# A nanobody against a bacterial acyl carrier protein

The target is a bacterial acyl carrier protein, a small protein that holds growing chains during fatty acid synthesis. The site is a largely helical surface where acidic and hydrophobic side chains lie together.

Target sequence: MVLEKIKKIVVEQLGVEEEEVSMESSFIDDLGADSLDIVELIMALEEEFDIEIPDDEAEKISTVNDVVEYVKNNS

Starting nanobody sequence: QVQLVESGGGVVQTGDSLMLSCTVSGHTSDVYAVGWFRQTPRKQREFVAAIRWSTGKTIYGNSVKGRFTVSRDNAKNMVYLRMNSLKPEDTAVYFCAVADEFRGRYSREENYDYWGQGTQVTVSS

The two are predicted to dock like this:
């Protein structure tokens, strides 16, 4: 399932617990990511789903739900 | 096996520019990504920048973003680090490194399999 894969990547990339990750979770505000963490997370998502996330779309991503919607709309 | 040689280091003044080169040789078809790290005597290695070999996609450490540019020339098996607006804080030994597969984080030194010997950059005030 797309959500389960995304959660796994977020847990792995940000070093958080799965229980901390919800659709409303903000990567920066709730999960402790800095700007480098976000860039690396996006690149990991691109690799996992074999997609490209242009910089202007990446700027719009701030929550787990934003990633889920992007992947669903572009896969 | 992959072998790496850095070059282009030297002594420069605050505000100067410098370009480092990394020559990649051996089994270059195995190269997934090339990263640049730097080391000062008092600190752990710090991630500087990386480039994905096949796509040219780049990533930069927070302390160098906007000042440094990494680029590649696949035909020559070269990676370059253009360093602009240099500061005394940029003084370090700079290493290039190769990852032979994706391991999640480009900024983690443990994800890189092959390392160069390093080249010294010294920025005077």
């Amino acid at each position: 399932m797309v959500l389960e894969k995304i959660k796994k990547i977020v847990v792995e990339q940000l070093g958080v617990e799965e229980e901390e990750v919800s659709m409303e979770s903000s990567f920066i505000d709730d999960l402790g990511a800095d700007s480098l963490d976000i860039v690396e997370l996006i690149m990991a998502l691109e690799e996992e789903f074999d997609i490209e996330i242009p910089d202007d779309e990446a700027e719009k991503i701030s929550t787990v739900n934003d990633v889920v919607e992007y992947v669903k709309n572009n896969s | 096996q992959v072998q790496l040689v850095e070059s282009g280091g030297g002594v420069v003044q605050t505000g100067d520019s410098l370009m480092l080169s990394c020559t990649v040789s051996g089994h270059t078809s195995d190269v997934y990504a090339v990263g640049w790290f730097r080391q000062t005597p008092r600190k752990q290695r710090e991630f500087v920048a990386a480039i994905r070999w096949s796509t040219g996609k780049t990533i930069y450490g927070n302390s160098v973003k906007g000042r440094f540019t990494v680029s590649r020339d696949n035909a020559k098996n070269m990676v370059y680090l253009r360093m602009n607006s240099l500061k005394p804080e940029d003084t370090a030994v700079y290493f290039c490194a190769v990852a032979d597969e994706f391991r999640g984080r480009y900024s983690r030194e443990e994800n890189y399999d092959y390392w160069g010997q390093g080249t010294q950059v010294t920025v005077s005030s």

Numbering is sequential along each chain, and mutations always refer to the nanobody. All structures and effects here come from computation, not experiment. Each step mutates the template, the best design so far.

## CDR3 along the target helix

Step 1. In CDR3, Y106 packs against target M43 and hydrogen-bonds through its backbone to target E40. What does Y106T do?

Prediction: The modelled interface improves, making this the template. Threonine keeps those contacts and adds a side-chain hydrogen bond to target E40, a plausible source of the gain. Elsewhere, nanobody R52 gains a salt bridge to target E46.

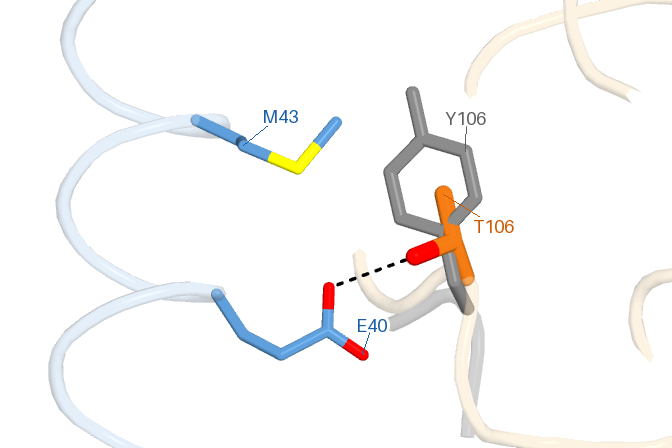
Y106T beside target E40 and M43, with the old side chain gray, the new one orange and target residues blue. Dashes in these pictures mark polar contacts in a single prediction; the text goes by what most predictions agree on, which may be fewer bonds.

Step 2. F102, also in CDR3, rests on target A44 and E47. How does F102Y compare?

Prediction: It ranks higher and is carried forward. Tyrosine touches only target E47, and other contacts lapse, including the salt bridge from nanobody R105 to target E40. The contacts do not explain the gain.

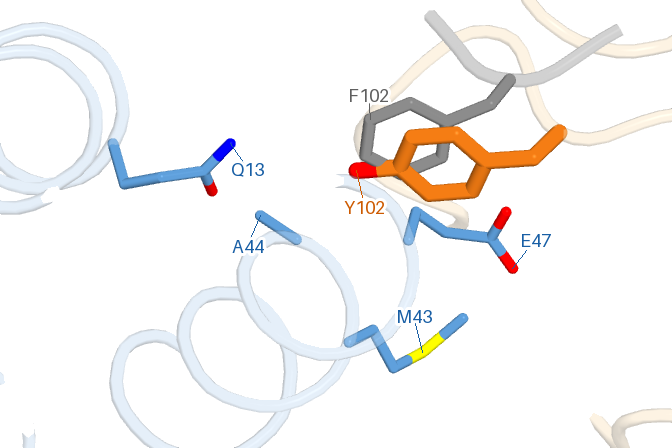
F102Y with target Q13, M43, A44 and E47.

Step 3. S107 in CDR3 hydrogen-bonds to target E40 through backbone and side chain. What follows from S107A?

Prediction: The design is much less likely to bind, by the model, which finds no reliable pose. Alanine lacks the hydroxyl, so the lost bond to the carboxylate probably matters.

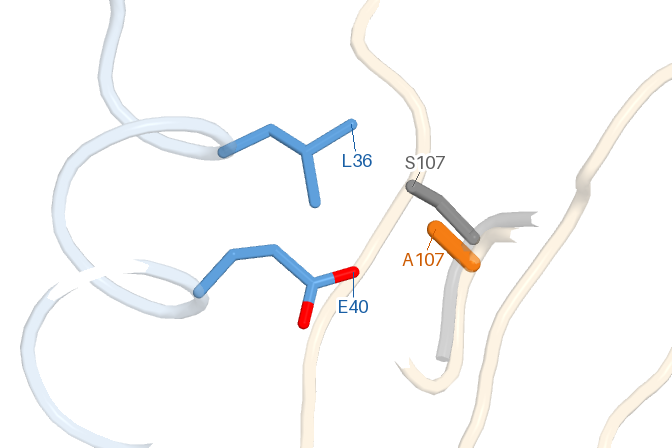
S107A overlaid on the template pose, with target L36 and E40.

## The loops around target M43

Step 4. Y32 in CDR1 packs against target M43 and hydrogen-bonds to target E47. What is the effect of Y32N?

Prediction: The modelled interface deteriorates sharply, leaving no dependable arrangement. Asparagine can hydrogen-bond, but is probably too short to span these target residues.

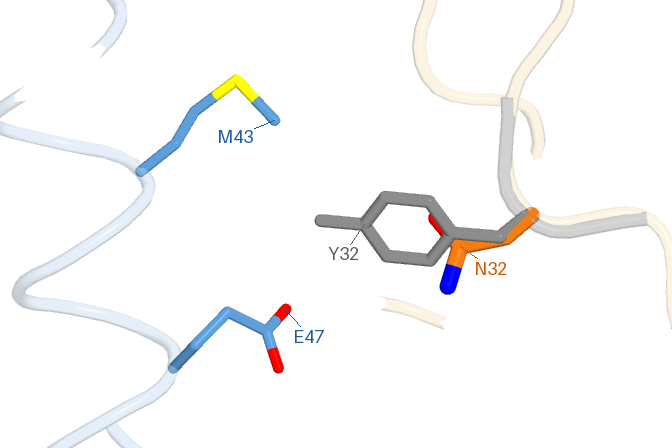
Y32N overlaid on the template pose, with target M43 and E47.

Step 5. I59 in CDR2 lies against target V39 and M43. How does I59K fare?

Prediction: It ranks far lower, and its placement is uncertain. Although the target is acidic, this patch is hydrophobic, and burying a charge there is likely costly.

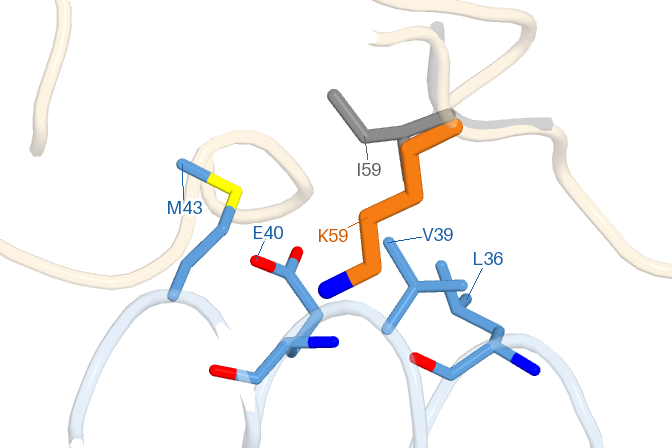
I59K overlaid on the template pose, with target L36, V39, E40 and M43.

## CDR3 between target Q13 and E47

Step 6. R105 in CDR3 forms a salt bridge with target D37, hydrogen-bonds to the backbone of target Q13, and packs against target Q13 and E40. What happens with R105I?

Prediction: Predicted binding is greatly reduced, with no settled pose. Isoleucine offers neither charge nor a side-chain hydrogen-bond donor, which this acidic patch seems to need.

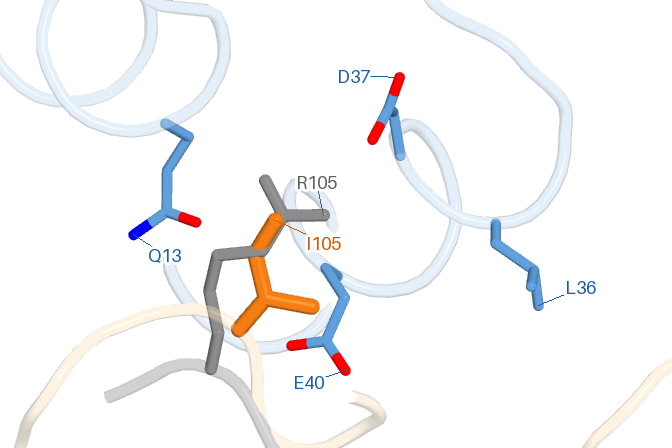
R105I with target Q13, L36, D37 and E40.

Step 7. With the same arginine contacts in play, does R105L behave differently?

Prediction: This too ranks far lower and cannot be placed reliably. Moving the branch point changes little, suggesting that the missing polar group is the problem.

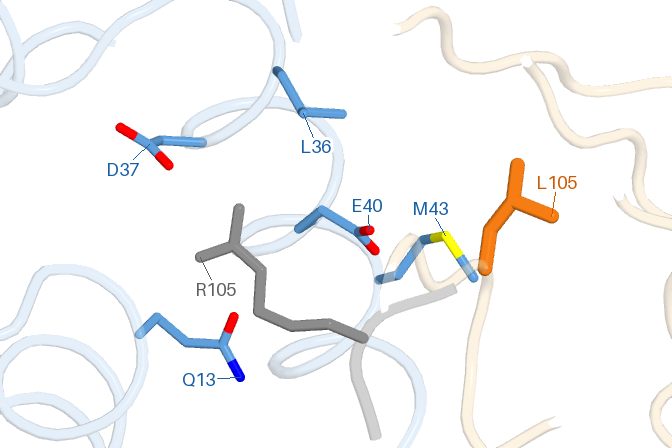
R105L overlaid on the template pose, with target Q13, L36, D37, E40 and M43.

Step 8. Y102 now leans on target E47. What does Y102L bring?

Prediction: The modelled interface deteriorates badly, and the pose becomes doubtful. Both phenylalanine and tyrosine support a complex, so a broad, flat ring may fit the helix better than leucine.

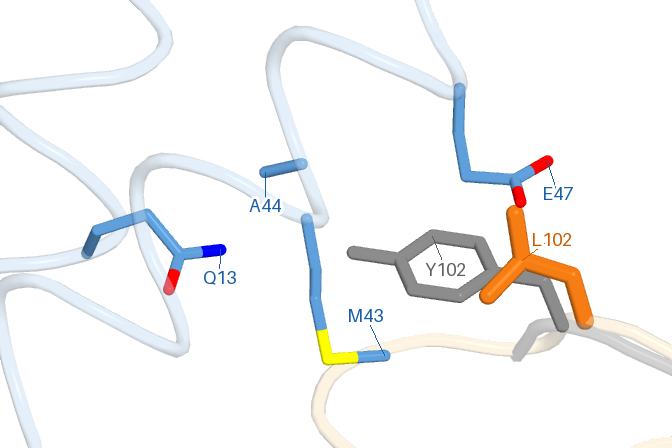
Y102L overlaid on the template pose, with target Q13, M43, A44 and E47.

Step 9. S107 still hydrogen-bonds to target E40. How does S107T, which adds a methyl group, compare?

Prediction: By the model, binding is much less likely, and no convincing pose emerges. A hydroxyl alone seems insufficient; branching near the backbone may crowd the loop or misdirect the bond.

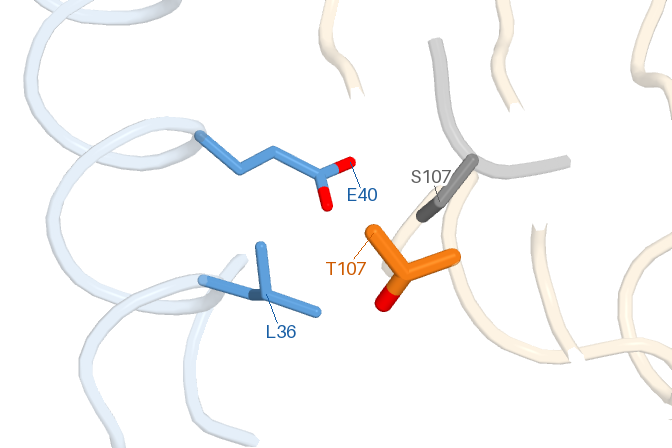
S107T with target L36 and E40.

Step 10. What about S107R, replacing that same partner of target E40 with a long, charged side chain?

Prediction: Predicted binding is essentially unchanged, so the template keeps serine. Arginine retains the backbone bond, forms salt bridges with target D37 and E40, and packs against target L36 and E40. Losses elsewhere may offset this, including the hydrogen bonds from nanobody Y32 to target E47 and from nanobody N62 to target D34.

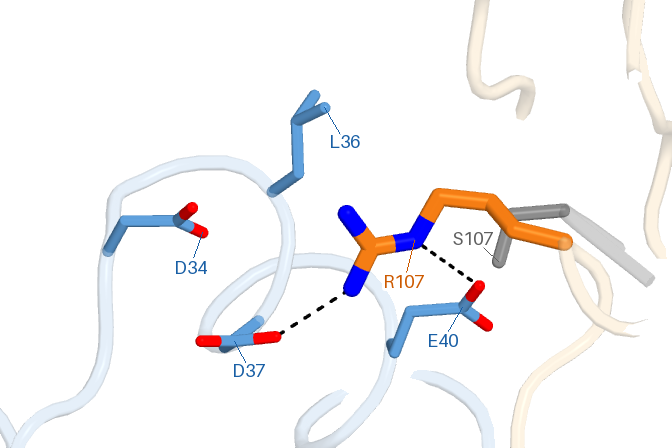
S107R with target D34, L36, D37 and E40.

## CDR2 and the edge of the site

Step 11. T55 in CDR2 only grazes target E52. What comes of T55G?

Prediction: Predicted binding is improved, and this becomes the template. Glycine makes no lasting contact, but nanobody I59 gains packing on target L36 and nanobody Y102 on target A44. Meanwhile, nanobody F47 leaves target L36 and T106 leaves target M43. Glycine's backbone freedom may let the loop settle differently.

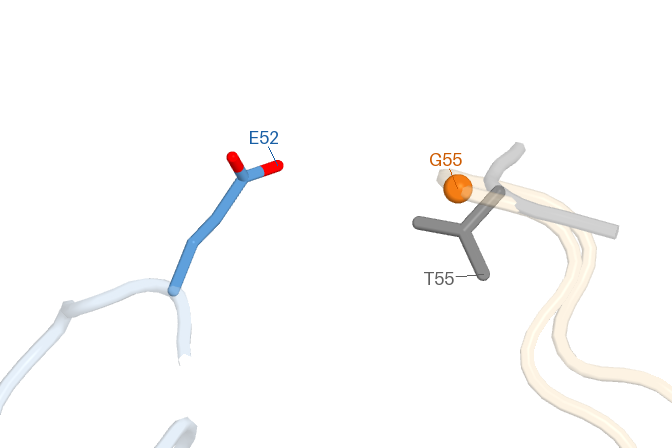
T55G with target E52.

Step 12. I59 now touches target L36, V39 and M43. What does I59H do?

Prediction: The design ranks far lower, without a trustworthy pose. Like lysine, histidine brings polar atoms to a patch that apparently prefers hydrocarbon.

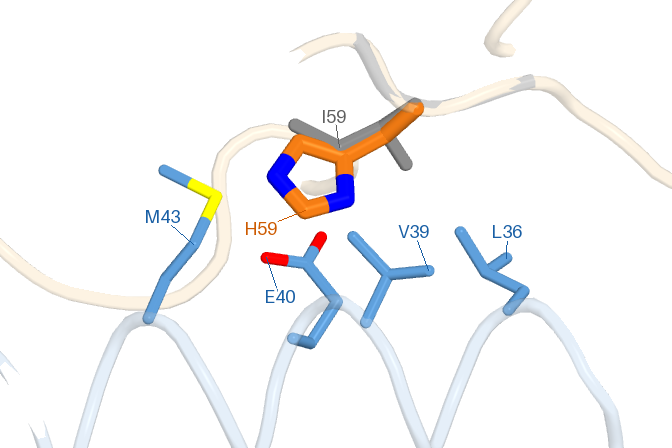
I59H overlaid on the template pose, with target L36, V39, E40 and M43.

## CDR3 and CDR1 facing the acidic residues

Step 13. S107 now packs against target L36 while bonding to target E40. How does S107W fare?

Prediction: The modelled interface deteriorates severely, with no clear placement. Size alone cannot explain this, since arginine fits; the rigid ring probably cannot bend toward the carboxylates as arginine can.

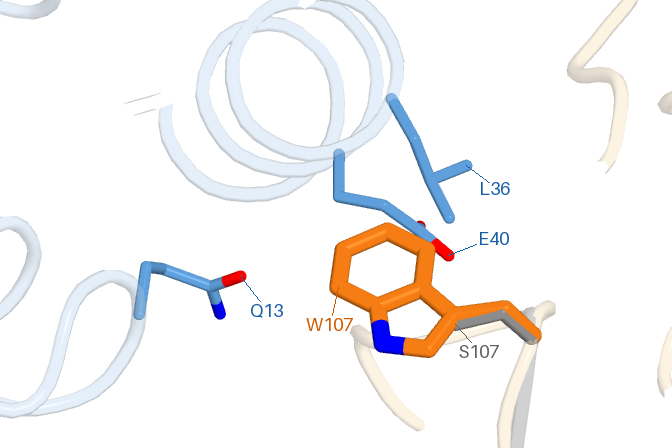
S107W overlaid on the template pose, with target Q13, L36 and E40.

Step 14. R105 still engages target Q13, D37 and E40. What does R105L do in the template carrying G55?

Prediction: Again the model finds binding far less likely and the pose unresolved. The CDR2 mutation does not appear to relieve the need for arginine's polar contacts.

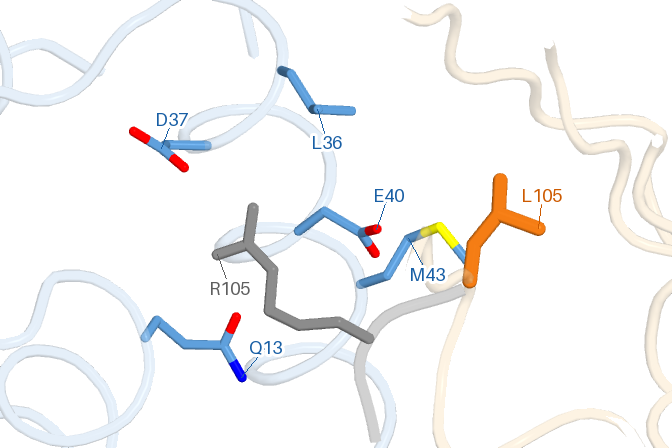
R105L overlaid on the template pose, with target Q13, L36, D37, E40 and M43.

Step 15. Y32 packs against target M43 and E47, and Y102 against target A44 and E47. What is the result of Y32Q/Y102F?

Prediction: Predicted binding is strongly reduced, and no pose is dependable. Earlier steps make the lost ring at position 32 the likelier cause, but the mutations are not separated here.

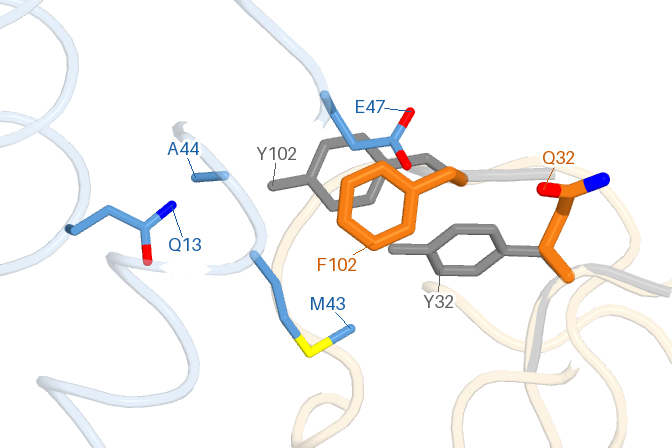
Y32Q/Y102F overlaid on the template pose, with target Q13, M43, A44 and E47.

Step 16. Given arginine's salt bridge to target D37 and hydrogen bond to the backbone of target Q13, how does R105H compare?

Prediction: It ranks far lower, with an uncertain pose. Histidine is shorter and mostly neutral, so polarity without reach and charge appears inadequate.

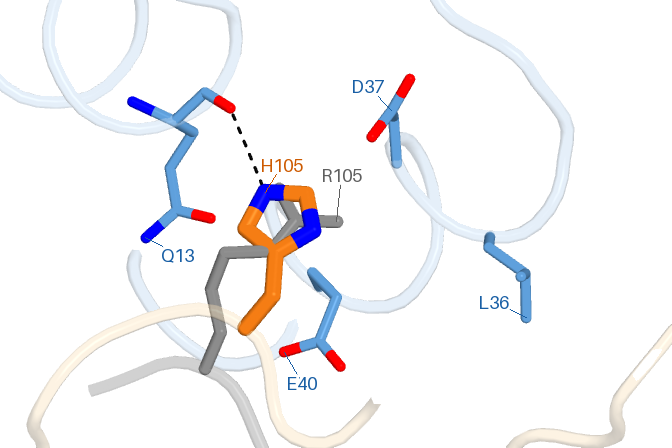
R105H with target Q13, L36, D37 and E40.

Step 17. In CDR3, D100 has no persistent target contact, while T106 hydrogen-bonds to target E40 through backbone and side chain. What does D100L/T106Y do?

Prediction: The modelled interface improves, and both mutations enter the template. Tyrosine keeps the backbone bond and packs against target E40 and M43, while leucine makes no steady contact. Nanobody R105 regains its salt bridge to target E40 and F47 returns to target L36, though other contacts lapse, including Y32 on target M43. Removing a negative charge near an acidic target may help, as may the ring's packing, but neither mutation can be credited alone.

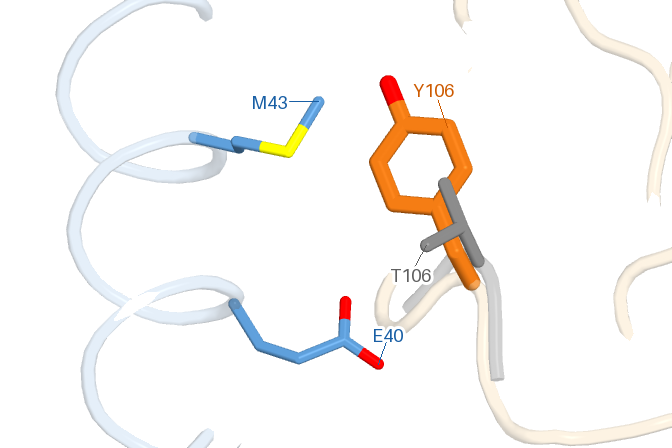
T106Y with target E40 and M43.

Step 18. Y102 rests on target A44 and E47. How does Y102L fare in this template?

Prediction: Binding is much less likely, by the model, and the nanobody has no reliable placement. The repeated result supports a preference for an aromatic ring here.

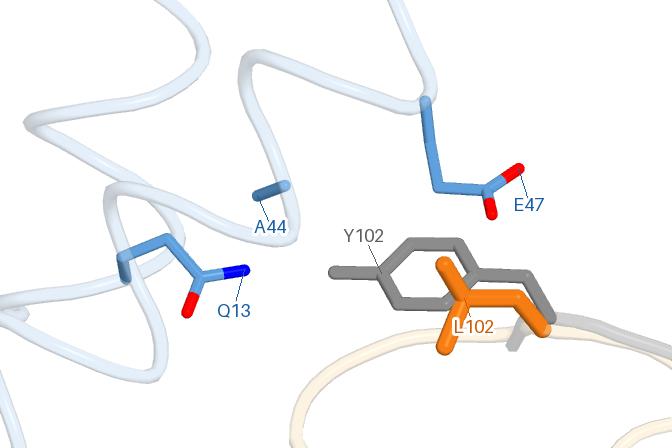
Y102L overlaid on the template pose, with target Q13, A44 and E47.

Step 19. S107 retains its hydrogen bonds to target E40. What follows from S107Y?

Prediction: Predicted binding is greatly reduced, with no credible pose. Tyrosine has a hydroxyl, but its rigid ring probably holds it too far out to replace serine's.

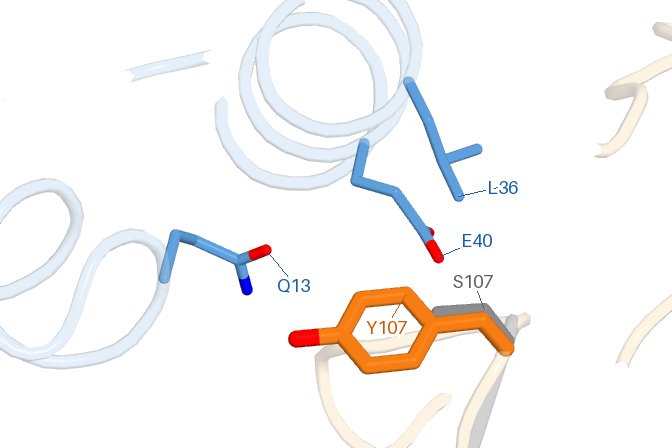
S107Y overlaid on the template pose, with target Q13, L36 and E40.

## What this target wants

The best design comes from step 17 and differs from the start by T55G/D100L/F102Y, with position 106 back at tyrosine. It ranks far higher than the start, although its predicted interface is only moderately confident.

Final sequence: QVQLVESGGGVVQTGDSLMLSCTVSGHTSDVYAVGWFRQTPRKQREFVAAIRWSGGKTIYGNSVKGRFTVSRDNAKNMVYLRMNSLKPEDTAVYFCAVALEYRGRYSREENYDYWGQGTQVTVSS

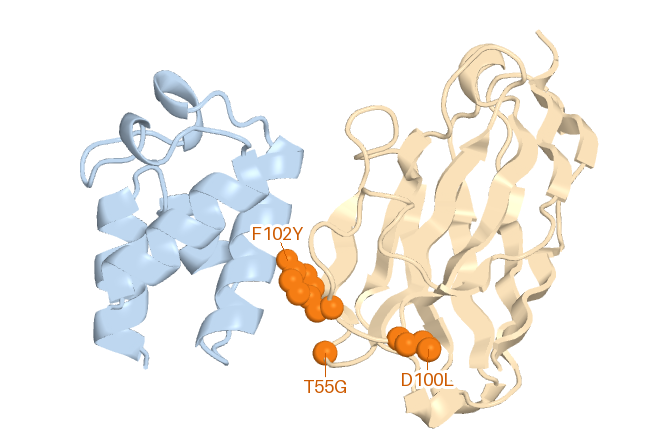
The final complex, with the target pale blue, the nanobody pale orange and side chains that differ from the start as orange spheres.

The predictions favor a CDR3 built around target E40. Nanobody position 105 needs arginine's reach and charge toward target D37 and E40. Position 106 supplies a backbone hydrogen bond with either threonine or tyrosine, and position 107 suits serine or, about equally, arginine.

They also favor hydrophobic isoleucine at nanobody position 59 over target V39 and M43, and tyrosines at 32 and 102 beside target E47. Glycine is preferred to threonine at 55, while leucine at 100 is supported only together with tyrosine at 106. Nanobody R52 and K57 pair with target E46, and framework F47 and N62 meet the target from D34 to L36, though none of these nanobody positions is varied.

By the model, the choices to avoid are aliphatic residues or histidine at 105, lysine or histidine at 59, an amide in place of the ring at 32, leucine at 102, and alanine, threonine or large aromatics at 107.